The target was the DUF2807 domain-containing protein from Persicobacter.

Target sequence: MKKPAILTLLTTLLCLTFAFAQDKQTVEVGNFDEIHVGGAYEVYFTTGGECKVSMEGRSQDLERTNIYTKGNKLKVQMKSGTNNTKTIKVYIQAPKVSALHISGASKFYTKNSIKSENVEVHVSGASTGKIELEGSHVNLHASGASNLMLVGKASTAEVHASGASNIKAQDFICEHVNTHLSGASNLSIHAEKSIEGKCSGAGNVRYAGSPSRVIVNTSGAGSVKKIR

Starting binder sequence: HYFDPQETYAVFKQFTLDNQKQIVEELKSGELTLEKFADKLEEFGGDDPQVAAFVKAYQKEGPPASFFDDPEELAEYLQQGLDQ

Predicted starting complex, target first:
């Protein structure tokens, strides 16, 4: 009467391997220098080498993920009608990046510094970005209930924040900062030479550094404060 | 009369599917642009119950209209949900 026990063991062993199975897949993509991420993904970005994308997670969650290039843009999004998925990890490598667009409930992390003369960073929805960046001209856009943590440096930074968004960039060292805050948005940033712009609604600008030129027009319940 | 949550969910789901089919057809025909689609999302579907049901379902995990480069890309995305 050994065969029923063997079948039970094989069935149990199969269930165990299935329960712990994690797939890793390389995704064939074209060249890109813009990255667009939606859905609810955990994304890790590395500057360098050639354009490569891989993902890691349960097979069923990988099958519900769209990763493709359109023109020079890499797009990462859940397939329409996807429900009850677990977060997968997406690994993206590129030699250059000119634009990052993070939406949905996705989280985007740089593993090393993005170095680029011109770069745009957009966070929206309920997304989170933690980005190390060295640039000349940087454009930051935050909306919805998004969160952006930025470290590094730039010559100029233009910042647009709305909704209930937050930009924590006090360790992002900029020479010249331009700000446009509205809604209940929050910005902390470092300005060495100038900080200018507009702060309306219930927007809140906090700046570090000792800029000689500070011209931030406030309206509504907008506020601008120097931090140490 | 007792309000059955499962029966309400089934009616809402059907409204979403019917409106999604119509949206895909309008995107393919050119009757619906990405700008007009963004307006539908911003207005939460307005007063039309079928459009409102679609918009509510779309906004859970759907990308903003700016994610797509053209209406056909959005139509392909929406078609994935119809294809099961």
């Amino acid at each position: 009467m050994k065969k029923p026990a063997i079948l039970t063991l094989l069935t149990t062993l199969l269930c165990l391997t299935f329960a712990f199975a994690q797939d890793k897949q390389t995704v064939e993509v074209g060249n890109f220098d813009e990255i667009h991420v939606g859905g609810a993904y955990e994304v890790y970005f590395t500057t360098g080498g050639e354009c490569k994308v891989s993902m890691e997670g349960r097979s069923q969650d990988l099958e519900r993920t769209n990763i493709y290039t359109k023109g020079n843009k890499l797009k990462v999004q859940m397939k329409s009608g996807t429900n009850n998925t677990k977060t997968i990890k997406v690994y993206i490598q590129a030699p250059k990046v000119s634009a990052l667009h993070i939406s949905g409930a996705s989280k985007f992390y740089t593993k090393n510094s993005i170095k680029s003369e011109n770069v745009e960073v957009h966070v929206s929805g309920a997304s989170t970005g933690k980005i190390e960046l060295e640039g000349s001209h940087v454009n930051l856009h935050a909306s919805g209930a998004s969160n952006l943590m930025l470290v590094g440096k730039a010559s100029t930074a233009e910042v647009h924040a709305s909704g209930a968004s937050n930009i924590k960039a006090q360790d992002f060292i900029c020479e010249h900062v331009n700000t446009h805050l509205s809604g209940a948005s929050n910005l902390s940033i470092h300005a060495e030479k100038s900080i200018e712009g507009k702060c309306s609604g219930a927007g809140n600008v906090r700046y570090a550094g000792s800029p000689s030129r500070v011209i931030v027009n406030t309206s509504g319940a907008g506020s601008v404060k120097k931090i140490r | 009369h007792y309000f059955d949550p499962q029966e309400t969910y089934a009616v809402f789901k059907q409204f979403t599917l019917d409106n999604q089919k119509q949206i895909v057809e309008e995107l393919k025909s050119g009757e619906l642009t990405l700008e007009k689609f963004a307006d539908k999302l911003e207005e939460f579907g307005g007063d039309d119950p079928q459009v409102a049901a679609f918009v509510k379902a779309y906004q859970k995990e759907g990308p903003p209209a700016s994610f797509f480069d053209d209406p056909e890309e959005l139509a392909e995305y929406l078609q994935q949900g119809l294809d099961q």

Every structure and every effect on binding described here came from computation, not from experiment.

The binder replacements E61->Y/E73->Q were predicted to be severely damaging relative to the parent sequence, the best design so far. Binder E61, in helix 4, had only grazed target Q77, M78 and T82. Binder E73, in helix 5, had formed a salt bridge with target K75, hydrogen-bonded to Y68 and rested against K70. The mutant had no reliable pose. Losing an acid beside two lysines was a plausible cause, although the pair of changes left this unproven.

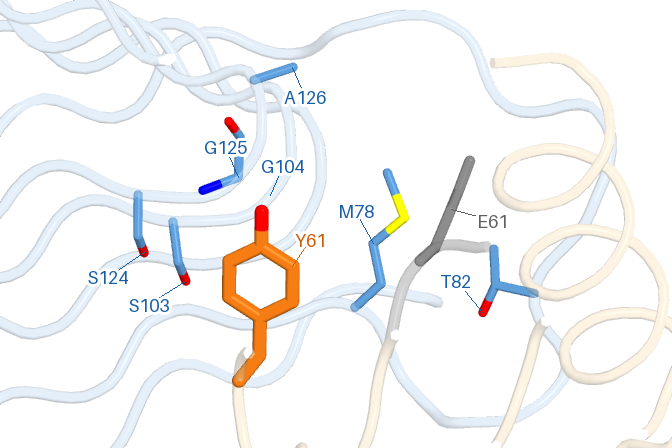
E61->Y on the parent's pose near target M78, T82 and S103, with the old side chain gray, the new one orange and target residues blue. In every panel, a dashed line is a polar contact in that particular model; the discussion ignores those that don't recur across predictions.

With E73->F alone, the binder was far less likely to bind, by the model, and could not be placed with confidence. A phenyl ring can lie against lysine side chains, but it offers neither a negative charge for target K75 nor an ordinary hydrogen-bond acceptor for target Y68.

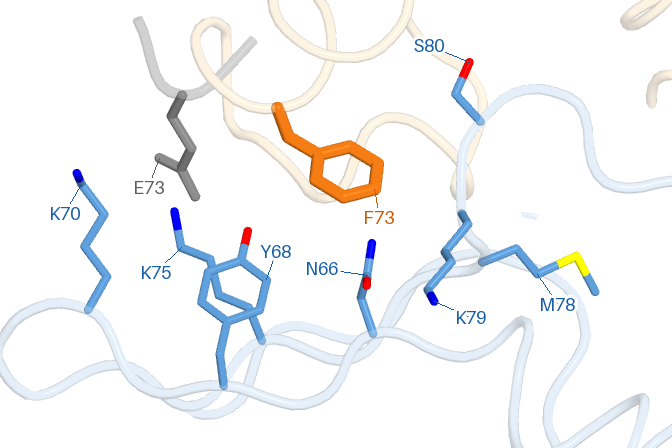
E73->F on the parent's pose, with target Y68, K70 and K75.

L78->M was predicted to be highly deleterious. This helix 5 leucine of the binder had made only glancing contact with target S80, too little to explain why the mutant lacked a dependable pose. The leucine may have mattered to the binder's own packing.

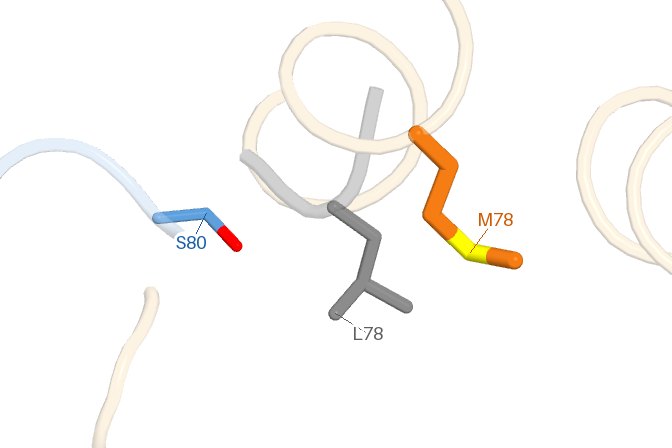
L78->M on the parent's pose, beside target S80.

The replacement F67->K was predicted to be very harmful, and left the binding mode uncertain. From a binder loop, F67 had laid its ring against target H36, K75 and Q77 while its backbone hydrogen-bonded to K75. Lysine removed that flat surface and probably brought a positive charge close to a target lysine.

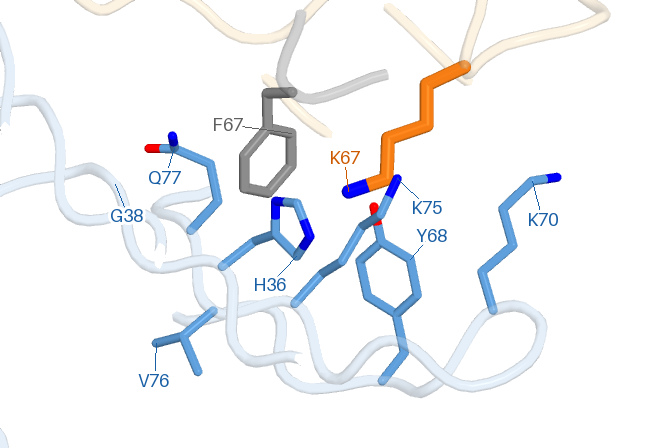
F67->K on the parent's pose, with target H36, K75 and Q77.

For L78->V, the prediction was strongly deleterious, with no trustworthy pose. The leucine's marginal contact with target S80 again offered little explanation. Since both flexible methionine and small, β-branched valine fared badly, the binder's helix may have depended on leucine's particular shape.

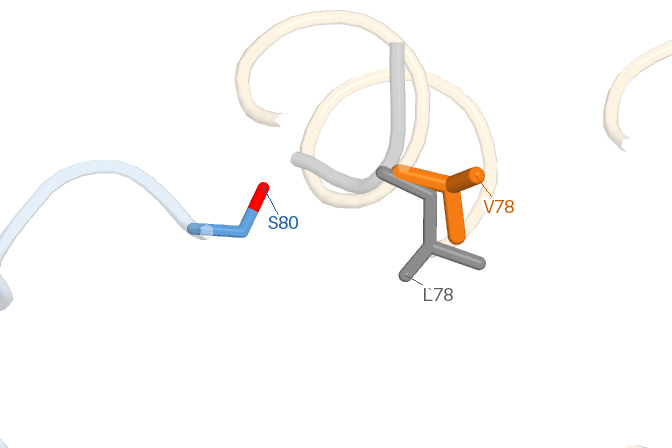
L78->V beside target S80.

Y2->R was predicted to be highly advantageous, and this mutant became the parent sequence. The tyrosine, in the binder's N-terminal loop, had made no lasting contact. Arginine hydrogen-bonded to target H36, lay against H101 and formed a backbone hydrogen bond with S124. The pose shifted: binder P63 left target Q77, while binder D4 settled against target G38 and hydrogen-bonded to S103 and the backbone of G39. A long, polar side chain apparently helped the whole terminus engage this patch of histidines and small loop residues.

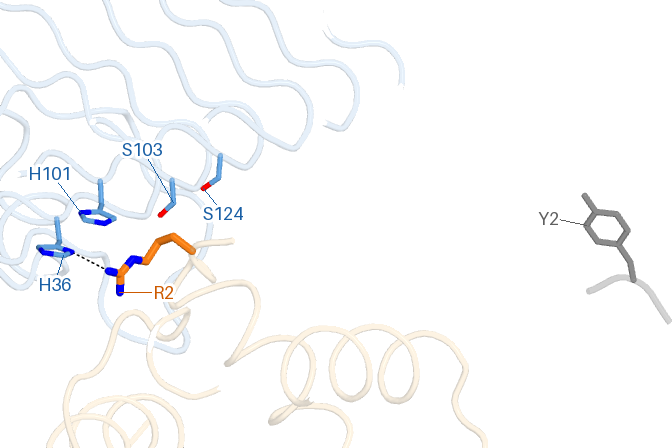
Y2->R, with the old binder laid onto the new pose, near target H36, H101, S103 and S124.

The mutant F67->Q/E73->N was much less likely to bind, by the model, and no convincing complex emerged. Two neutral amides replaced the ring that had rested on target H36, K75 and Q77 and the acid that had paired with target K75. Both could form hydrogen bonds, but neither reproduced the original chemistry, and their separate costs were unknown.

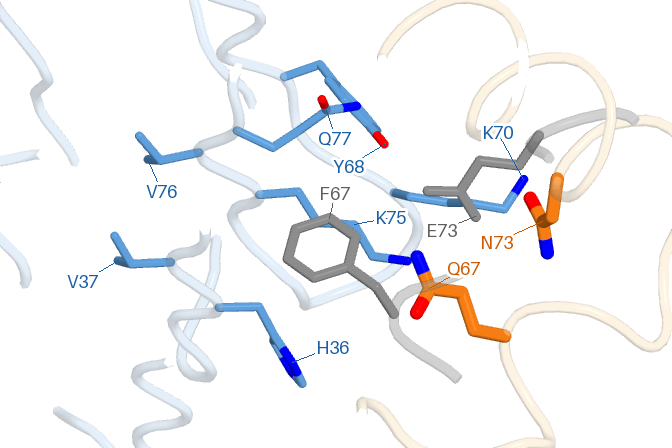
F67->Q/E73->N on the parent's pose, with target H36, Y68, K75 and Q77.

P64->K/S66->M was predicted to be beneficial, and both replacements joined Y2->R in the parent sequence. Neither binder loop position held a steady contact with the target before or after, and binder P5 lost its contact with target Q77. The contacts therefore did not explain the gain. An effect on the loop leading into binder F67 was conceivable, but neither replacement could be credited individually.

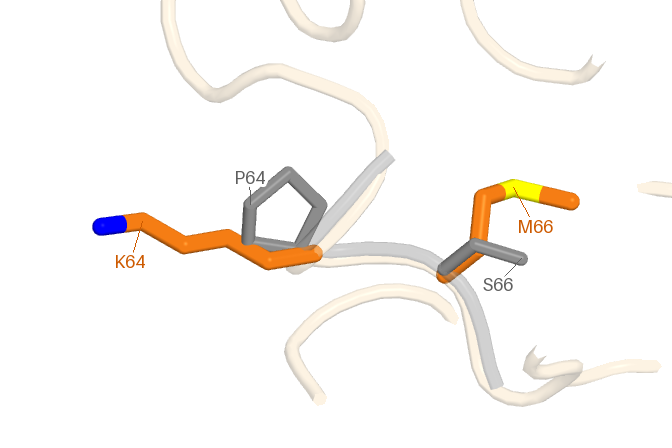
P64->K/S66->M, with no target residue close enough to be drawn.

On its own, E73->Q was predicted to be severely damaging, leaving no reliable pose. Glutamine kept glutamate's size and could in principle still hydrogen-bond to target Y68, but it could not form the salt bridge with target K75. This close comparison pointed to charge as the essential property.

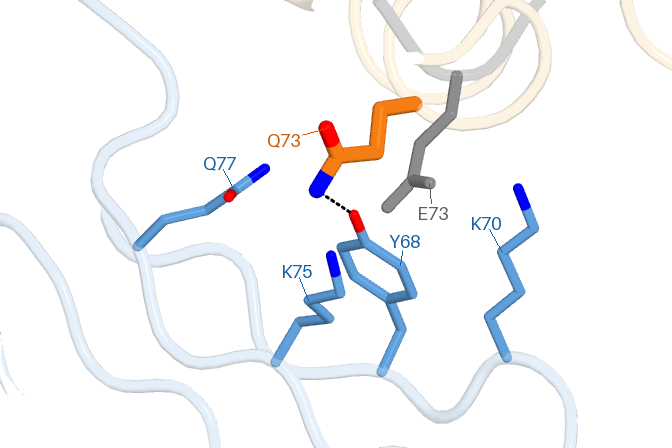
E73->Q, with target Y68, K70, K75 and Q77.

The prediction for F3->G/Y9->F was very harmful. Binder position 9, in helix 1, lay against target S80 and G81 with either ring, and position 3 had no persistent contact in either form. Binder F68 gained a contact with target Q77, but binder R2 lost its hydrogen bond to target S124, and binder D4 lost its hold on target G38 and G39. Glycine may have loosened the terminus, although a role for the missing tyrosine hydroxyl could not be excluded.

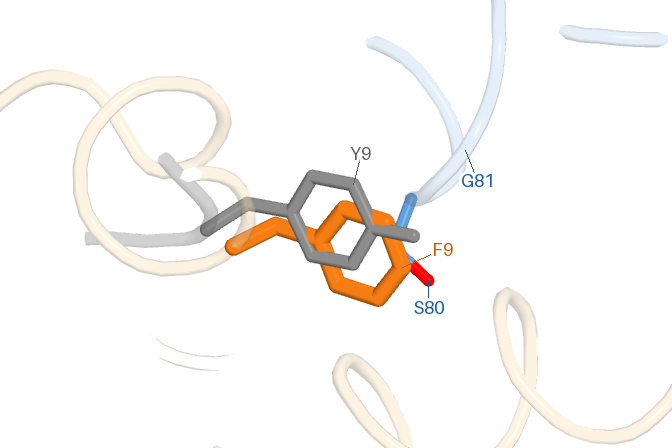
Y9->F beside target S80 and G81.

H1->Y made the binder less likely to bind, by the model. In the parent, the terminal histidine had touched target H36, H101 and S103, hydrogen-bonding to H36 and S103 and, through its backbone, to H101. Tyrosine kept the H36 bond and still lay against both histidines, but lost S103, and its backbone bonded to target S124 instead. Binder R2 gave up its own bond to S124, while binder D4 and Q84 lost packing against target S103 and G81, respectively. The smaller imidazole seemed to fit this polar network better.

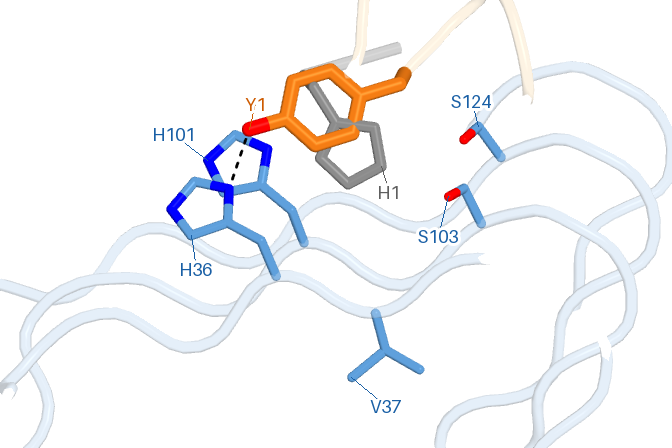
H1->Y, with target H36, H101, S103 and S124.

D69->V/Y77->W was predicted to be strongly deleterious, and its position on the target was unresolved. Binder D69, in a loop, had formed salt bridges with target K73 and K75, which valine could not do. Binder Y77, in helix 5, had lain along target Q77, K79 and S80, with a backbone hydrogen bond to S80. Lost charge, the bulkier indole or both could have been responsible.

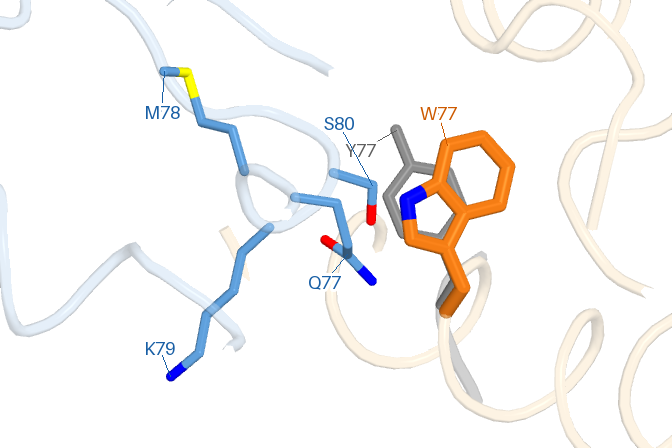
Y77->W on the parent's pose, with target Q77, K79 and S80.

With F67->N/L78->F, the predicted effect was very harmful, and no pose was dependable. Asparagine was probably too small and polar to cover target H36, V37, K75 and Q77 as the ring had done. Phenylalanine meanwhile enlarged a binder residue that had scarcely reached target S80. Other replacements at each position had been damaging alone, so either could have contributed.

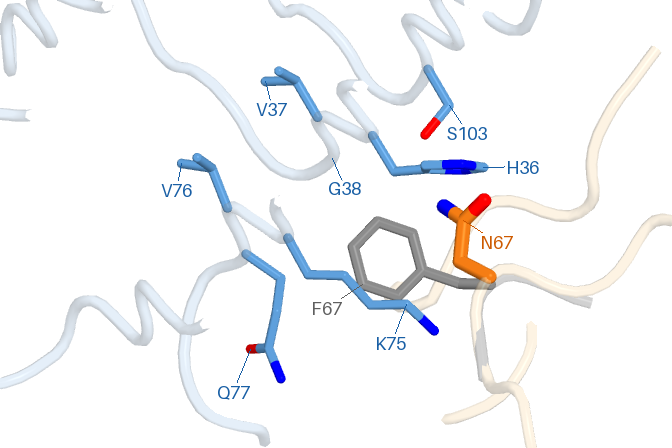
F67->N on the parent's pose, with target H36, V37, K75 and Q77.

The pair R2->S/D69->N was predicted to be damaging. Serine preserved the backbone hydrogen bond to target S124, the only steady contact of R2 in this parent. Asparagine still rested against target K70 and K73, but the salt bridges to K73 and K75 became hydrogen bonds, and binder E73 lost its packing against K75. Weaker pairing with the lysines was a reasonable explanation, though the arginine's removal was not tested separately.

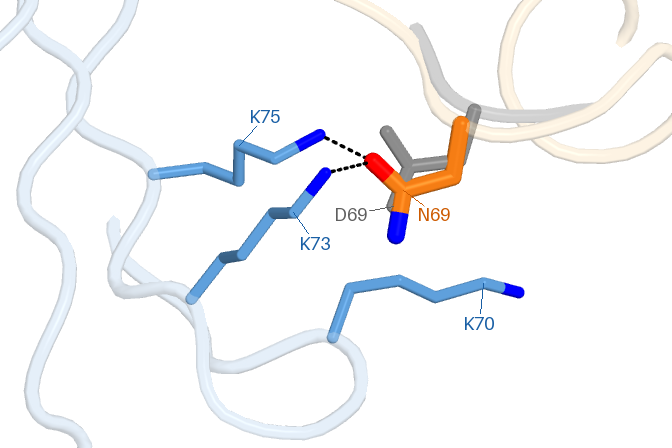
D69->N, with target K70, K73 and K75.

E73->K/Q84->M left the binder far less likely to bind, by the model, with no credible pose. Lysine reversed the charge facing target K70 and K75. Methionine removed the amide of the binder's C-terminal residue, which had hydrogen-bonded to the backbone of target G81. Given the other results at position 73, charge reversal might have sufficed.

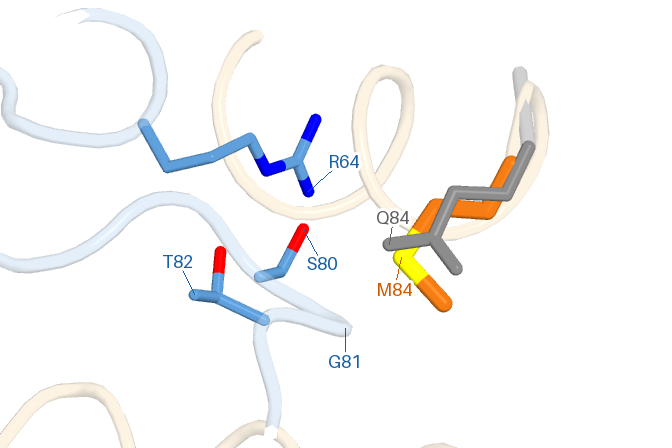
Q84->M on the parent's pose, with target R64, S80, G81 and T82.

F3->Y/L78->V was predicted to be highly deleterious, and the complex could not be modelled with confidence. Binder F3 had lacked steady contacts and L78 had only brushed target S80, so the interface gave no clear reason. L78->V alone had been very damaging in the starting sequence, making it the likelier cause.

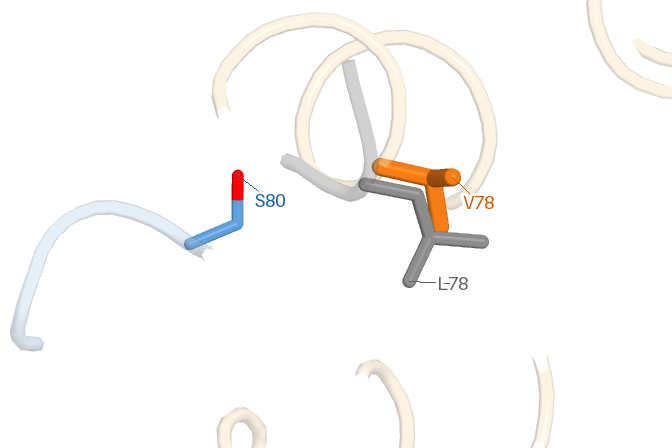
L78->V beside target S80.

The replacement E73->W was predicted to be severely harmful and yielded no reliable pose. Its broad indole evidently could not substitute for a carboxylate among target Y68, K70 and K75. Like phenylalanine and glutamine, it lacked the charge needed for the salt bridge.

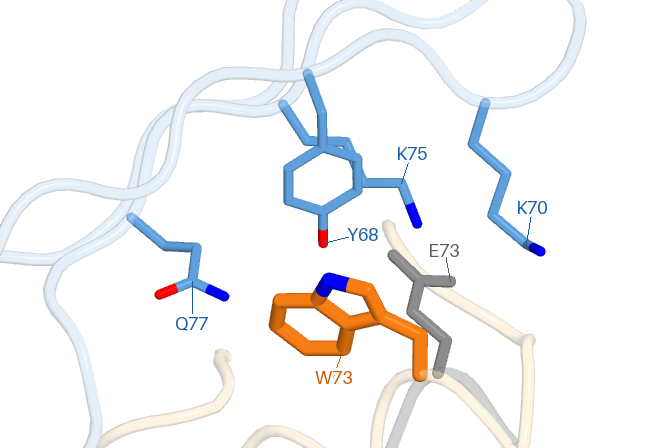
E73->W on the parent's pose, with target Y68, K70 and K75.

For R2->K/F68->Y, the prediction was deleterious. Lysine kept the positive charge but lost the backbone hydrogen bond to target S124, only skimming that residue and H101. Binder position 68 went from faint contact with target Y68, K75 and Q77 to firmer packing on Q77. Binder Y77, however, lost its contact with target Q77, and binder Q84 released target G81. One improved contact apparently did not offset these losses, which could not be assigned to either replacement.

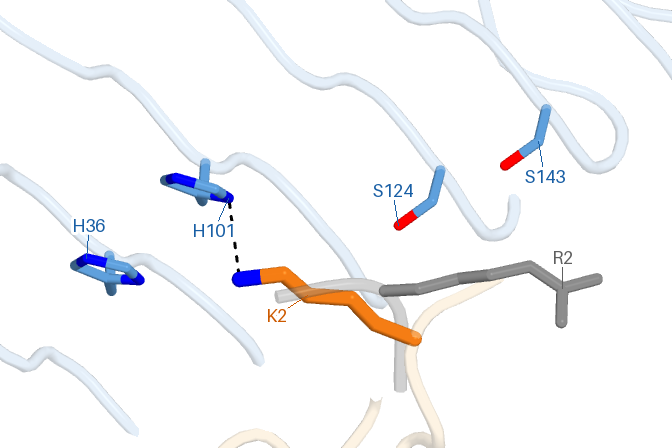
R2->K, with target H36, H101, S124 and S143.

The best design overall carried Y2->R/P64->K/S66->M. It had a confidently modelled interface and was far more likely to bind, by the model, than the starting sequence.

Final binder sequence: HRFDPQETYAVFKQFTLDNQKQIVEELKSGELTLEKFADKLEEFGGDDPQVAAFVKAYQKEGPKAMFFDDPEELAEYLQQGLDQ

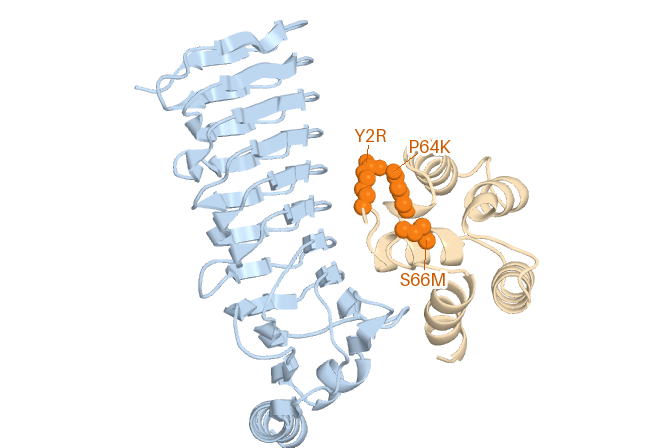
The whole final complex, with the target pale blue, the binder pale orange and the side chains that differ from the start as orange spheres.

The predictions favored a binder that met the target's K70, K73 and K75 with acids: above all glutamate at position 73, supported by D69 and the unvaried D70. They favored phenylalanine at binder position 67 against target H36, V37, K75 and Q77. At the binder's N terminus, they favored H1, R2 and D4, forming a polar network with target H36, H101, S103, S124 and the loop glycines. Binder Y9, Y77, Q80 and Q84 covered target K79 to G81 with rings and amides, though none was varied alone. Binder L78 was best retained despite its minimal contact, as were K64 and M66 as a pair. The changes to avoid, by the model, were removing the charge at 73, putting a polar or basic residue at 67, replacing leucine at 78 and disturbing the N-terminal hydrogen bonds.